# Fitting a nanobody to a helical surface of a LysR regulator

A protein surface that mixes hydrophobic side chains with charged ones poses a chemical problem. Covering the hydrophobic groups releases water favorably, but covering a charge is costly unless a polar partner replaces that water. The site considered here, on a LysR family HTH-type transcriptional regulator from Staphylococcus, is such a mixture, and the binder is a nanobody of 118 residues. All structures and outcomes below are computed, and none has been checked by experiment.

Target sequence: MKIIQLEYFLAIVKYNSFTKAAQFLHISQPSLTATIKKMEADLGYDLFTRSTKDIKITEKGIQFYRYASELVSTISIHDGKNV

Starting nanobody: QVQLQESGGGLVQAGGSLRLSCAASGSLSSMFLMGWYRQAPGKEREFVAAILGSGSTNYADSVKGRFTISRDNAKNTVYLQMNSLKPEDTAVYYCAVIPYGDILKDYWGQGTQVTVSS

In silico complex, binder last:
Amino acid sequence: MKIIQLEYFLAIVKYNSFTKAAQFLHISQPSLTATIKKMEADLGYDLFTRSTKDIKITEKGIQFYRYASELVSTISIHDGKNV
Amino acid sequence: QVQLQESGGGLVQAGGSLRLSCAASGSLSSMFLMGWYRQAPGKEREFVAAILGSGSTNYADSVKGRFTISRDNAKNTVYLQMNSLKPEDTAVYYCAVIPYGDILKDYWGQGTQVTVSS
């Protein structure tokens, strides 16, 4: 998992919207969606529900957010590579 | 909690360059985002540039190719190199940061004036 994938996930959590997160990140929404799908495939579970309008973080998504937030808060991130 | 110290603003002739700096202190976590916004008199605050902890950068269309954002994670400091300045770049420039430990909390600097004379 790359740190950029985590950052895209955190932006969606912050804005509660793929559209707003993509705007904040200045990337296309399809690119953001593809990144999240790859992340979920690598994890083996969904982080968000699949709706055309309404996004909802899953229970696994909440657990992942808490874990990732603790991990990142204790690790110095340098040059945008893997955590 | 997070405290921001901006510097590097001033008066410059059109075509000139300035480098803004913003040091963040008081955070227990590294920064998810460090960035710059600006506000001209009578206008809304607008996005200029941001850099993520990953090093990924994003720029407003109006500054692409002229401005470069960078960060020094050891100093917890973000920089904005502004080249080929235009009178339209005249504004108060604000530093903004979002720590990984609290992504819902945005921290803002006091702003530094940049004035570009024609």

Residues are numbered sequentially along each chain, without an antibody numbering scheme. In the starting model, the nanobody's CDR1 lies over target Leu10, Ala11 and Phe24, CDR2 meets target Glu7 and the loop at His26, and CDR3 reaches from target Glu7 to Lys14. Each design is made from, and compared with, the best so far, called the parent sequence.

## The contacts from CDR3 and CDR1

Once L104F is in the sequence, affinity is predicted to be much higher. Binder Leu104 in CDR3 packs against target Lys14, whereas phenylalanine reaches both Lys14 and Val13. The pose shifts, bringing binder Ser54 against target Ile3 and taking binder Ile103 off target Tyr65. The broader ring plausibly covers more of the valine and of the lysine's hydrocarbon stem. This design becomes the parent sequence.

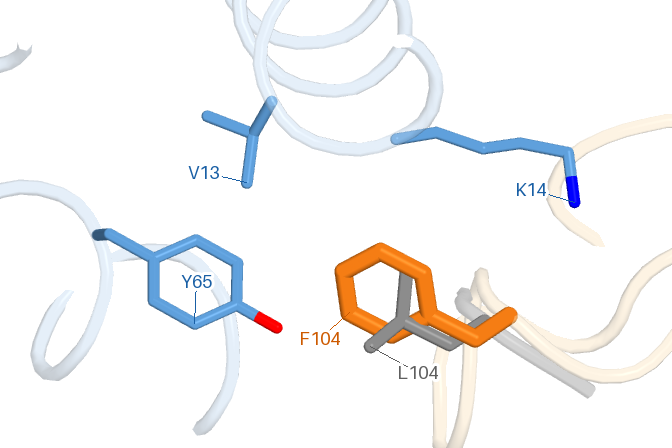
L104F beside target Val13, Lys14 and Tyr65, with the old side chain gray, the new one orange and the target's residues blue. Each close-up shows one of several predicted models, with close polar atoms joined by dashes; only those that persist from model to model count as bonds in the text.

F32H likely disfavors complex formation, and strongly. Binder Phe32 in CDR1 sits against target Glu7, Leu10, Ala11 and Phe24, but with histidine no reliable pose emerges. A polar ring probably pays too much to shed its water on this largely hydrophobic patch.

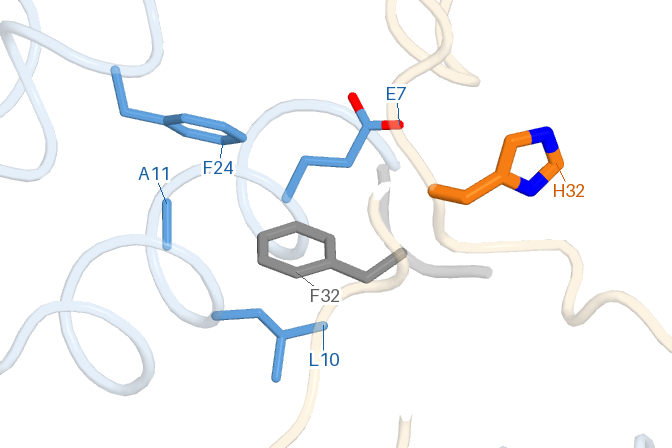
F32H with target Glu7, Leu10, Ala11 and Phe24.

## Around target Glu7

For binding to the target, Y100L is predicted to be severely detrimental. Binder Tyr100 in CDR3 hydrogen bonds to target Glu7 and packs against Glu7, Leu10 and Val72. Leucine offers neither a hydroxyl nor a flat ring, and the modelled complex becomes uncertain.

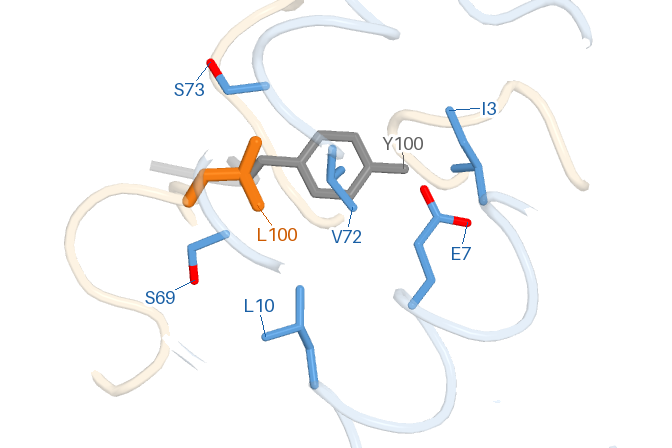
Y100L with target Glu7, Leu10, Val72 and their neighbors.

Against the parent sequence, S54Y comes out far worse in the prediction. Binder Ser54 in CDR2 fits against target Ile3 and Ile4 and hydrogen bonds to Glu7 through both backbone and side chain. Tyrosine yields no dependable pose, perhaps because its hydroxyl sits too far out to take over the serine's bond.

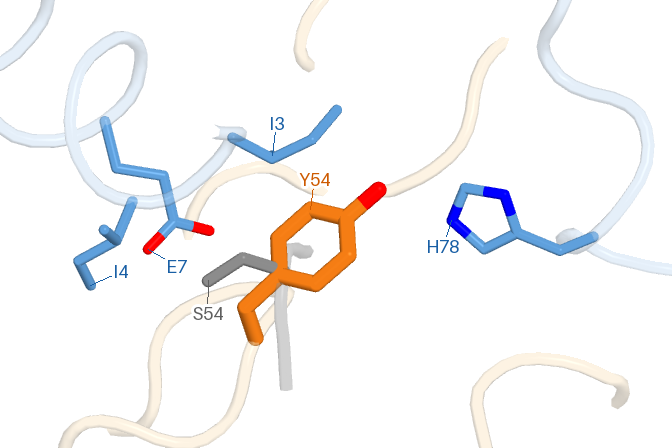
S54Y with target Ile3, Ile4, Glu7 and His78.

With S54L, the binder's hold on the target is expected to be much looser. Leucine might seem suited to the target's neighboring isoleucines, yet it too leaves the pose unresolved. Its side chain cannot donate a hydrogen bond to target Glu7, which suggests that hydrophobic bulk is a poor exchange here.

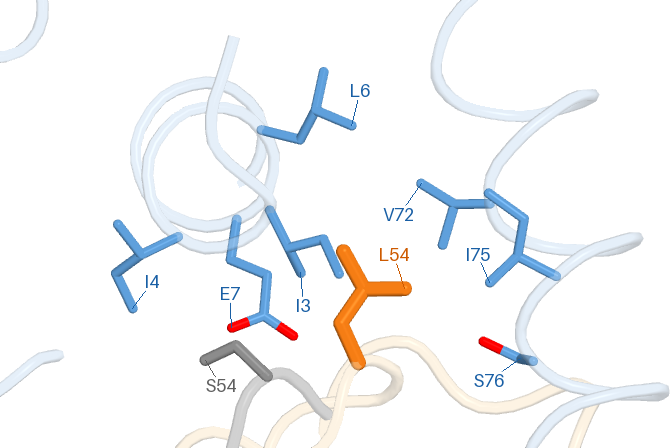
S54L with target Ile3, Ile4, Glu7 and surrounding residues.

In this binder, L52Y sharply reduces predicted binding. In the parent sequence, binder Leu52 in CDR2 rests on target Glu7 and Leu25. Tyrosine keeps the Leu25 contact and adds a hydrogen bond to that residue's backbone, but it leaves Glu7 and the pose shifts. The new bond apparently cannot repay the disturbed fit.

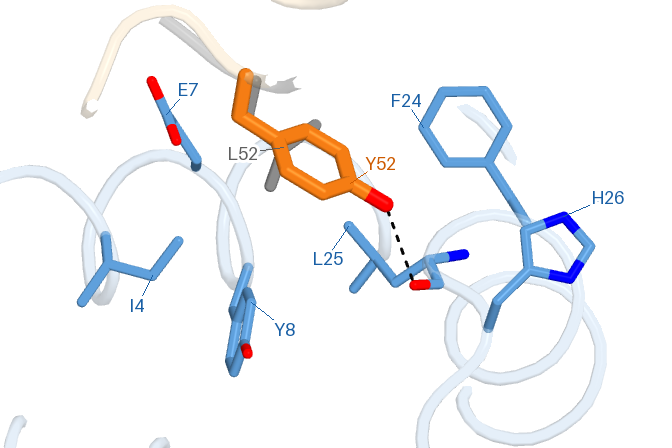
L52Y with target Glu7, Phe24, Leu25 and nearby residues.

Once Y100W is introduced, computed affinity is much lower. Tryptophan is aromatic and can donate a hydrogen bond, but it gives no credible pose. Its larger ring and differently placed donor probably cannot reproduce the tyrosine's fit among target Glu7, Leu10 and Val72.

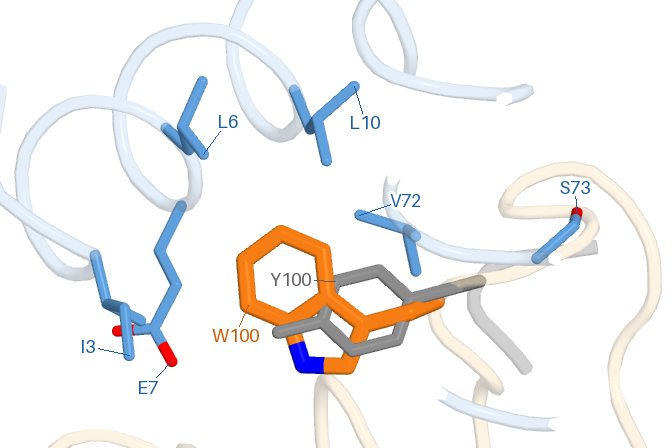
Y100W with target Glu7, Leu10, Val72 and adjacent residues.

S30Y/L52W is predicted to weigh heavily against complex formation. Binder Ser30 in CDR1 only grazes target Val72, while Tyr30 packs against target Ser76. Binder Trp52 retains target Glu7 and Leu25 and adds Phe24. However, the pose shifts and binder Ser54 loses target Ile3 and Ile4. Crowding at position 52 would fit the L52Y result, although the two edits cannot be separated.

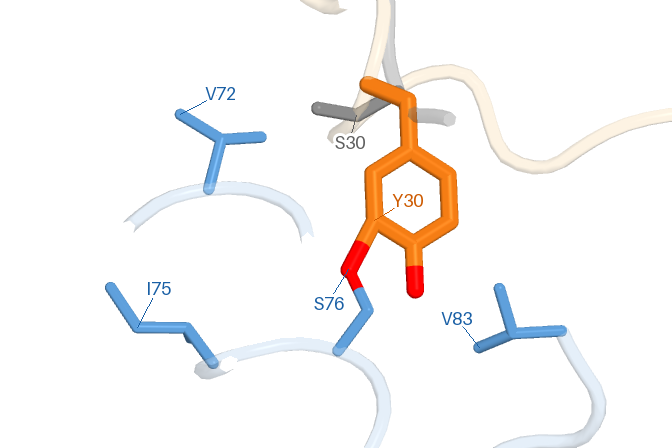
S30Y with target Val72, Ile75, Ser76 and Val83.

For predicted binding, L52R is detrimental. Arginine keeps the leucine's packing partners and forms a salt bridge with target Glu7, and binder Ile103 regains target Tyr65. Meanwhile binder Ser54 loses target Ile3, binder Asn58 loses its hydrogen bond to the target Leu25 backbone, and binder Tyr100 stops packing on Glu7. The long side chain seems to gain its charge pair at its neighbors' expense.

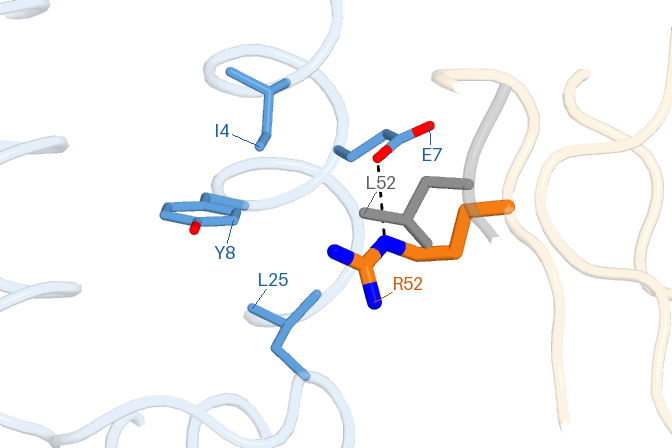
L52R with target Ile4, Glu7, Tyr8 and Leu25.

Relative to the parent sequence, I98W/Y100F is computed to be far worse. One edit enlarges binder Ile98, a CDR3 residue lying against target Lys14 and Phe24, and the other removes the hydroxyl that bonds to target Glu7. No trustworthy pose results, and either edit or both could be responsible.

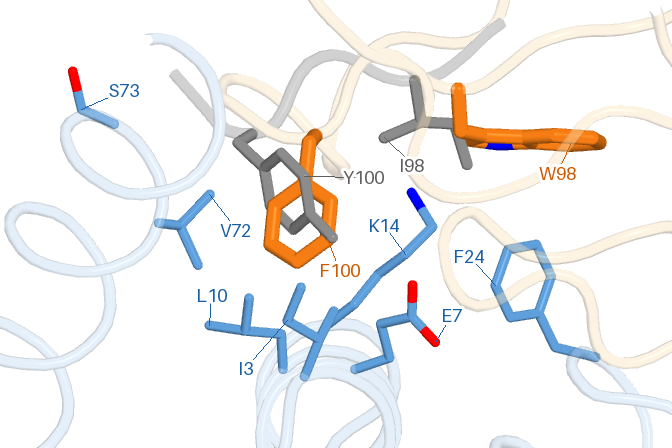
I98W/Y100F with target Glu7, Leu10, Lys14, Phe24 and their neighbors.

Y100N greatly loosens the binder's modelled hold on the target, and no convincing pose is found. Asparagine can donate a hydrogen bond, but it is short and has little surface to lay on target Leu10 and Val72. Taken together, the variants suggest that this position needs tyrosine's particular combination of ring, reach and hydroxyl.

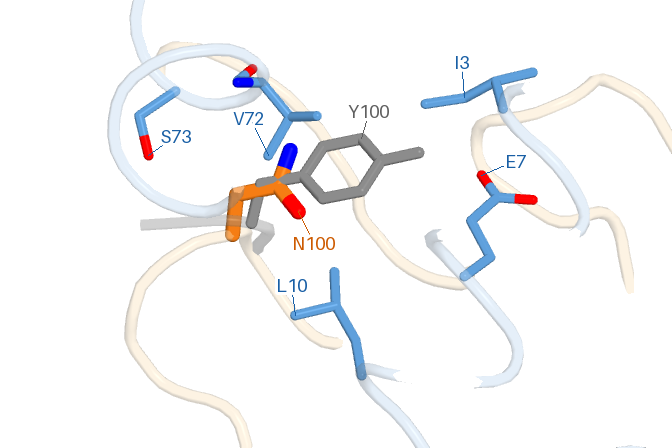
Y100N laid onto the earlier design's pose, with target Glu7, Leu10, Val72 and nearby residues.

In this binder, G53S/G101D is expected to reduce binding greatly. Binder Ser53 in CDR2 keeps the glycine's backbone hydrogen bond to target Glu7 and adds a side-chain bond, while binder Asp101 in CDR3, like the glycine before it, hardly meets the target. The pose shifts. Binder Asn58 gains target Phe24 and binder Ile103 gains target Tyr65, but binder Phe32, Phe47 and Ser54 lose target Phe24, His26 and Ile3, respectively. The lost packing may outweigh these gains, though neither edit can be singled out.

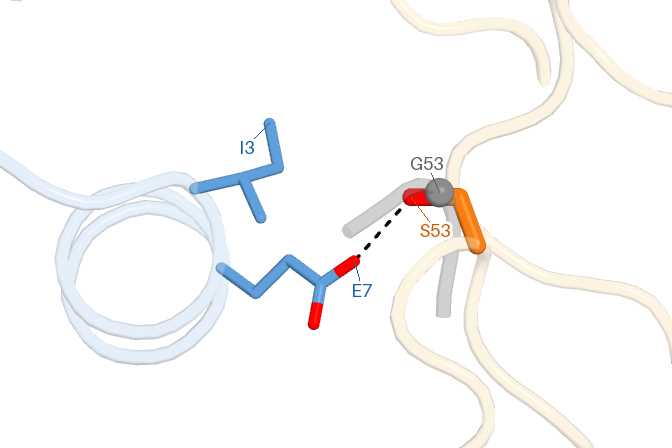
G53S with target Ile3 and Glu7.

## The flank at target Phe24 and His26

Once N58S/G101S is in place, predicted affinity is higher. Binder Ser58 in CDR2 still packs on target His26, although this model lacks the asparagine's hydrogen bond to the target Leu25 backbone. Binder Ser101, like glycine, only brushes target Ser73. These contacts do not explain the gain, and both edits pass together into the parent sequence.

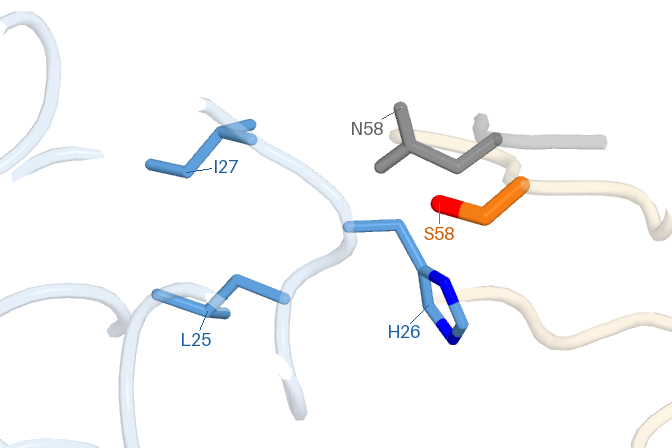
N58S with target Leu25, His26 and Ile27.

L33Y likely favors complex formation. Binder residue 33 in CDR1 packs on target Phe24 before and after the edit, but tyrosine offers an aromatic face to the target's ring. Contacts of binder Leu52 with target Leu25 and binder Ile103 with target Tyr65 also return, suggesting better seating overall. The edit is carried forward.

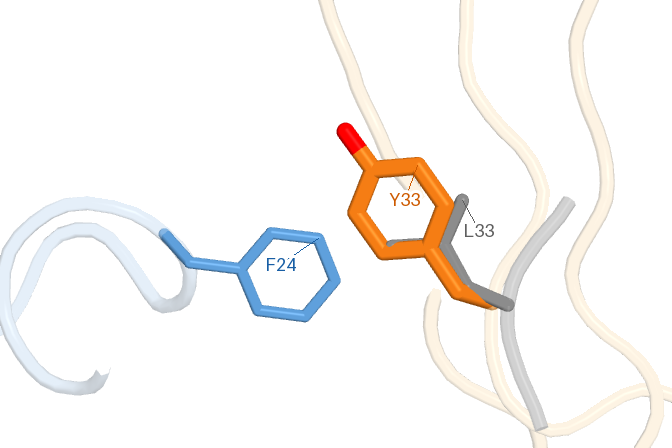
L33Y with target Phe24.

## Across the binding face

For binding to the target, D106Y is predicted to be highly detrimental. Binder Asp106 in CDR3 forms a salt bridge with target Lys14, whereas tyrosine only skims target Lys14, Tyr15 and Phe24. Binder Ile98 also loses target Lys14, and binder Phe104 loses target Val13. The charge pair may hold the lysine where its stem can support this packing.

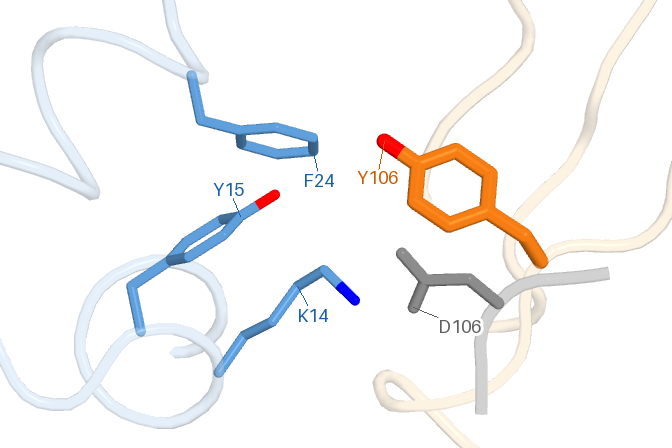
D106Y with target Lys14, Tyr15 and Phe24.

Beside the parent sequence, F32M is about equivalent in the prediction. Methionine keeps target Glu7 and Leu10 while giving up Ala11 and Phe24. Considering the histidine result, hydrophobic character appears to matter more here than a ring. The parent sequence retains Phe32.

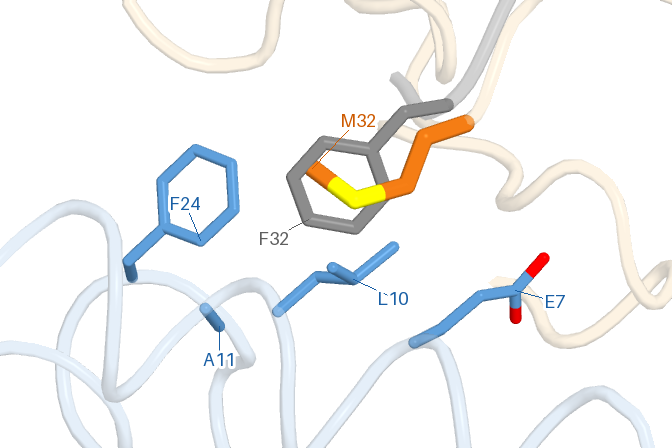
F32M with target Glu7, Leu10, Ala11 and Phe24.

With S54K, the computed hold on the target is much looser. Lysine packs on target Ile3, Ile4 and Glu7 and preserves the backbone hydrogen bond, but the serine's side-chain bond disappears and no salt bridge replaces it. Binder Tyr100 also loses its packing on target Glu7. As with tyrosine and leucine, the likely deficit is a small hydroxyl placed close to the backbone.

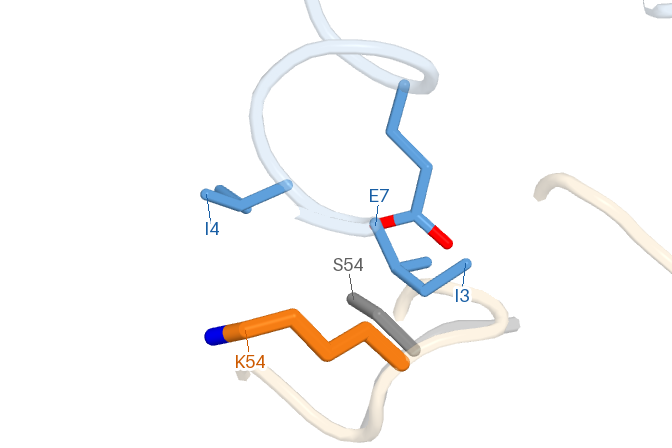
S54K with target Ile3, Ile4 and Glu7.

In this binder, S30R does not appreciably alter predicted binding. Binder Ser30 now scarcely reaches target Ser76, and arginine forms a hydrogen bond to it. At the rim of the interface, such a bond probably gains little over bonds to water. The edit is not kept.

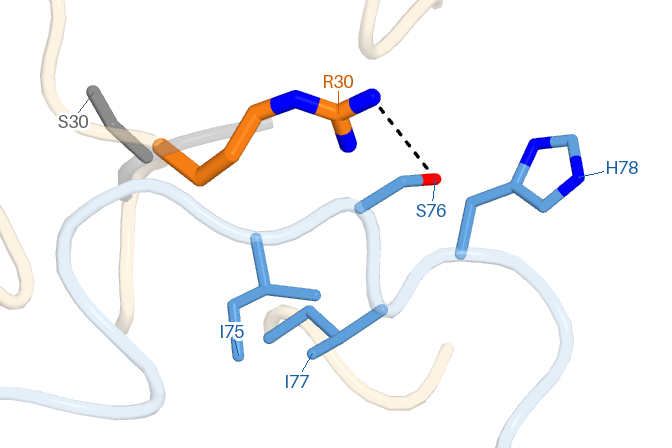
S30R with target Ile75, Ser76, Ile77 and His78.

## What the target asks of a binder

The best design overall carries L33Y/N58S/G101S/L104F and is predicted to bind far better than the starting nanobody. Its interface is modelled with confidence, and in this final model binder Ser58 does hydrogen bond to the target Leu25 backbone.

Final nanobody: QVQLQESGGGLVQAGGSLRLSCAASGSLSSMFYMGWYRQAPGKEREFVAAILGSGSTSYADSVKGRFTISRDNAKNTVYLQMNSLKPEDTAVYYCAVIPYSDIFKDYWGQGTQVTVSS

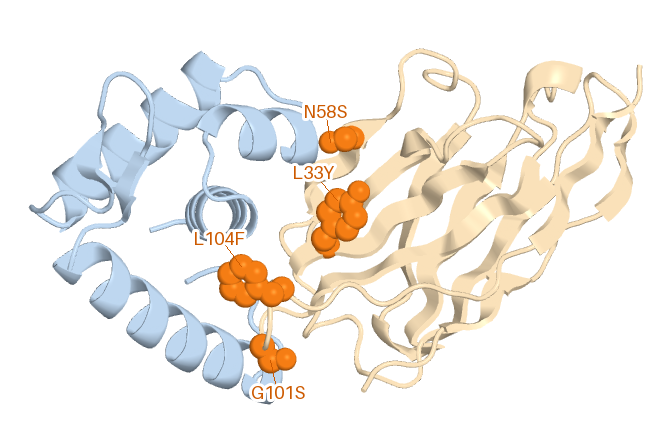
The whole final complex, with the target pale blue, the binder pale orange and the side chains that differ from the start as orange spheres.

Around target Glu7, the predictions favor precisely placed neutral donors: the backbone of binder Gly53, the small Ser54, and Tyr100, whose ring also covers target Leu10 and Val72. Next to them, they favor a compact leucine at binder position 52 and a hydrophobic side chain, phenylalanine or methionine, at 32.

Around target Lys14, they favor an aspartate at binder position 106 for the charge, with Ile98, Ile103 and an aromatic Phe104 covering the stem and its surroundings. Binder Tyr33 suits target Phe24, while the serines at binder positions 58 and 101 are supported only as a pair.

The predictions argue against enlarging binder residues 52 or 54, replacing Tyr100, putting a polar ring at 32 or giving up the salt bridge to target Lys14. An added hydrogen bond or charge pair is no guarantee of better predicted binding, especially when it displaces the packing around it.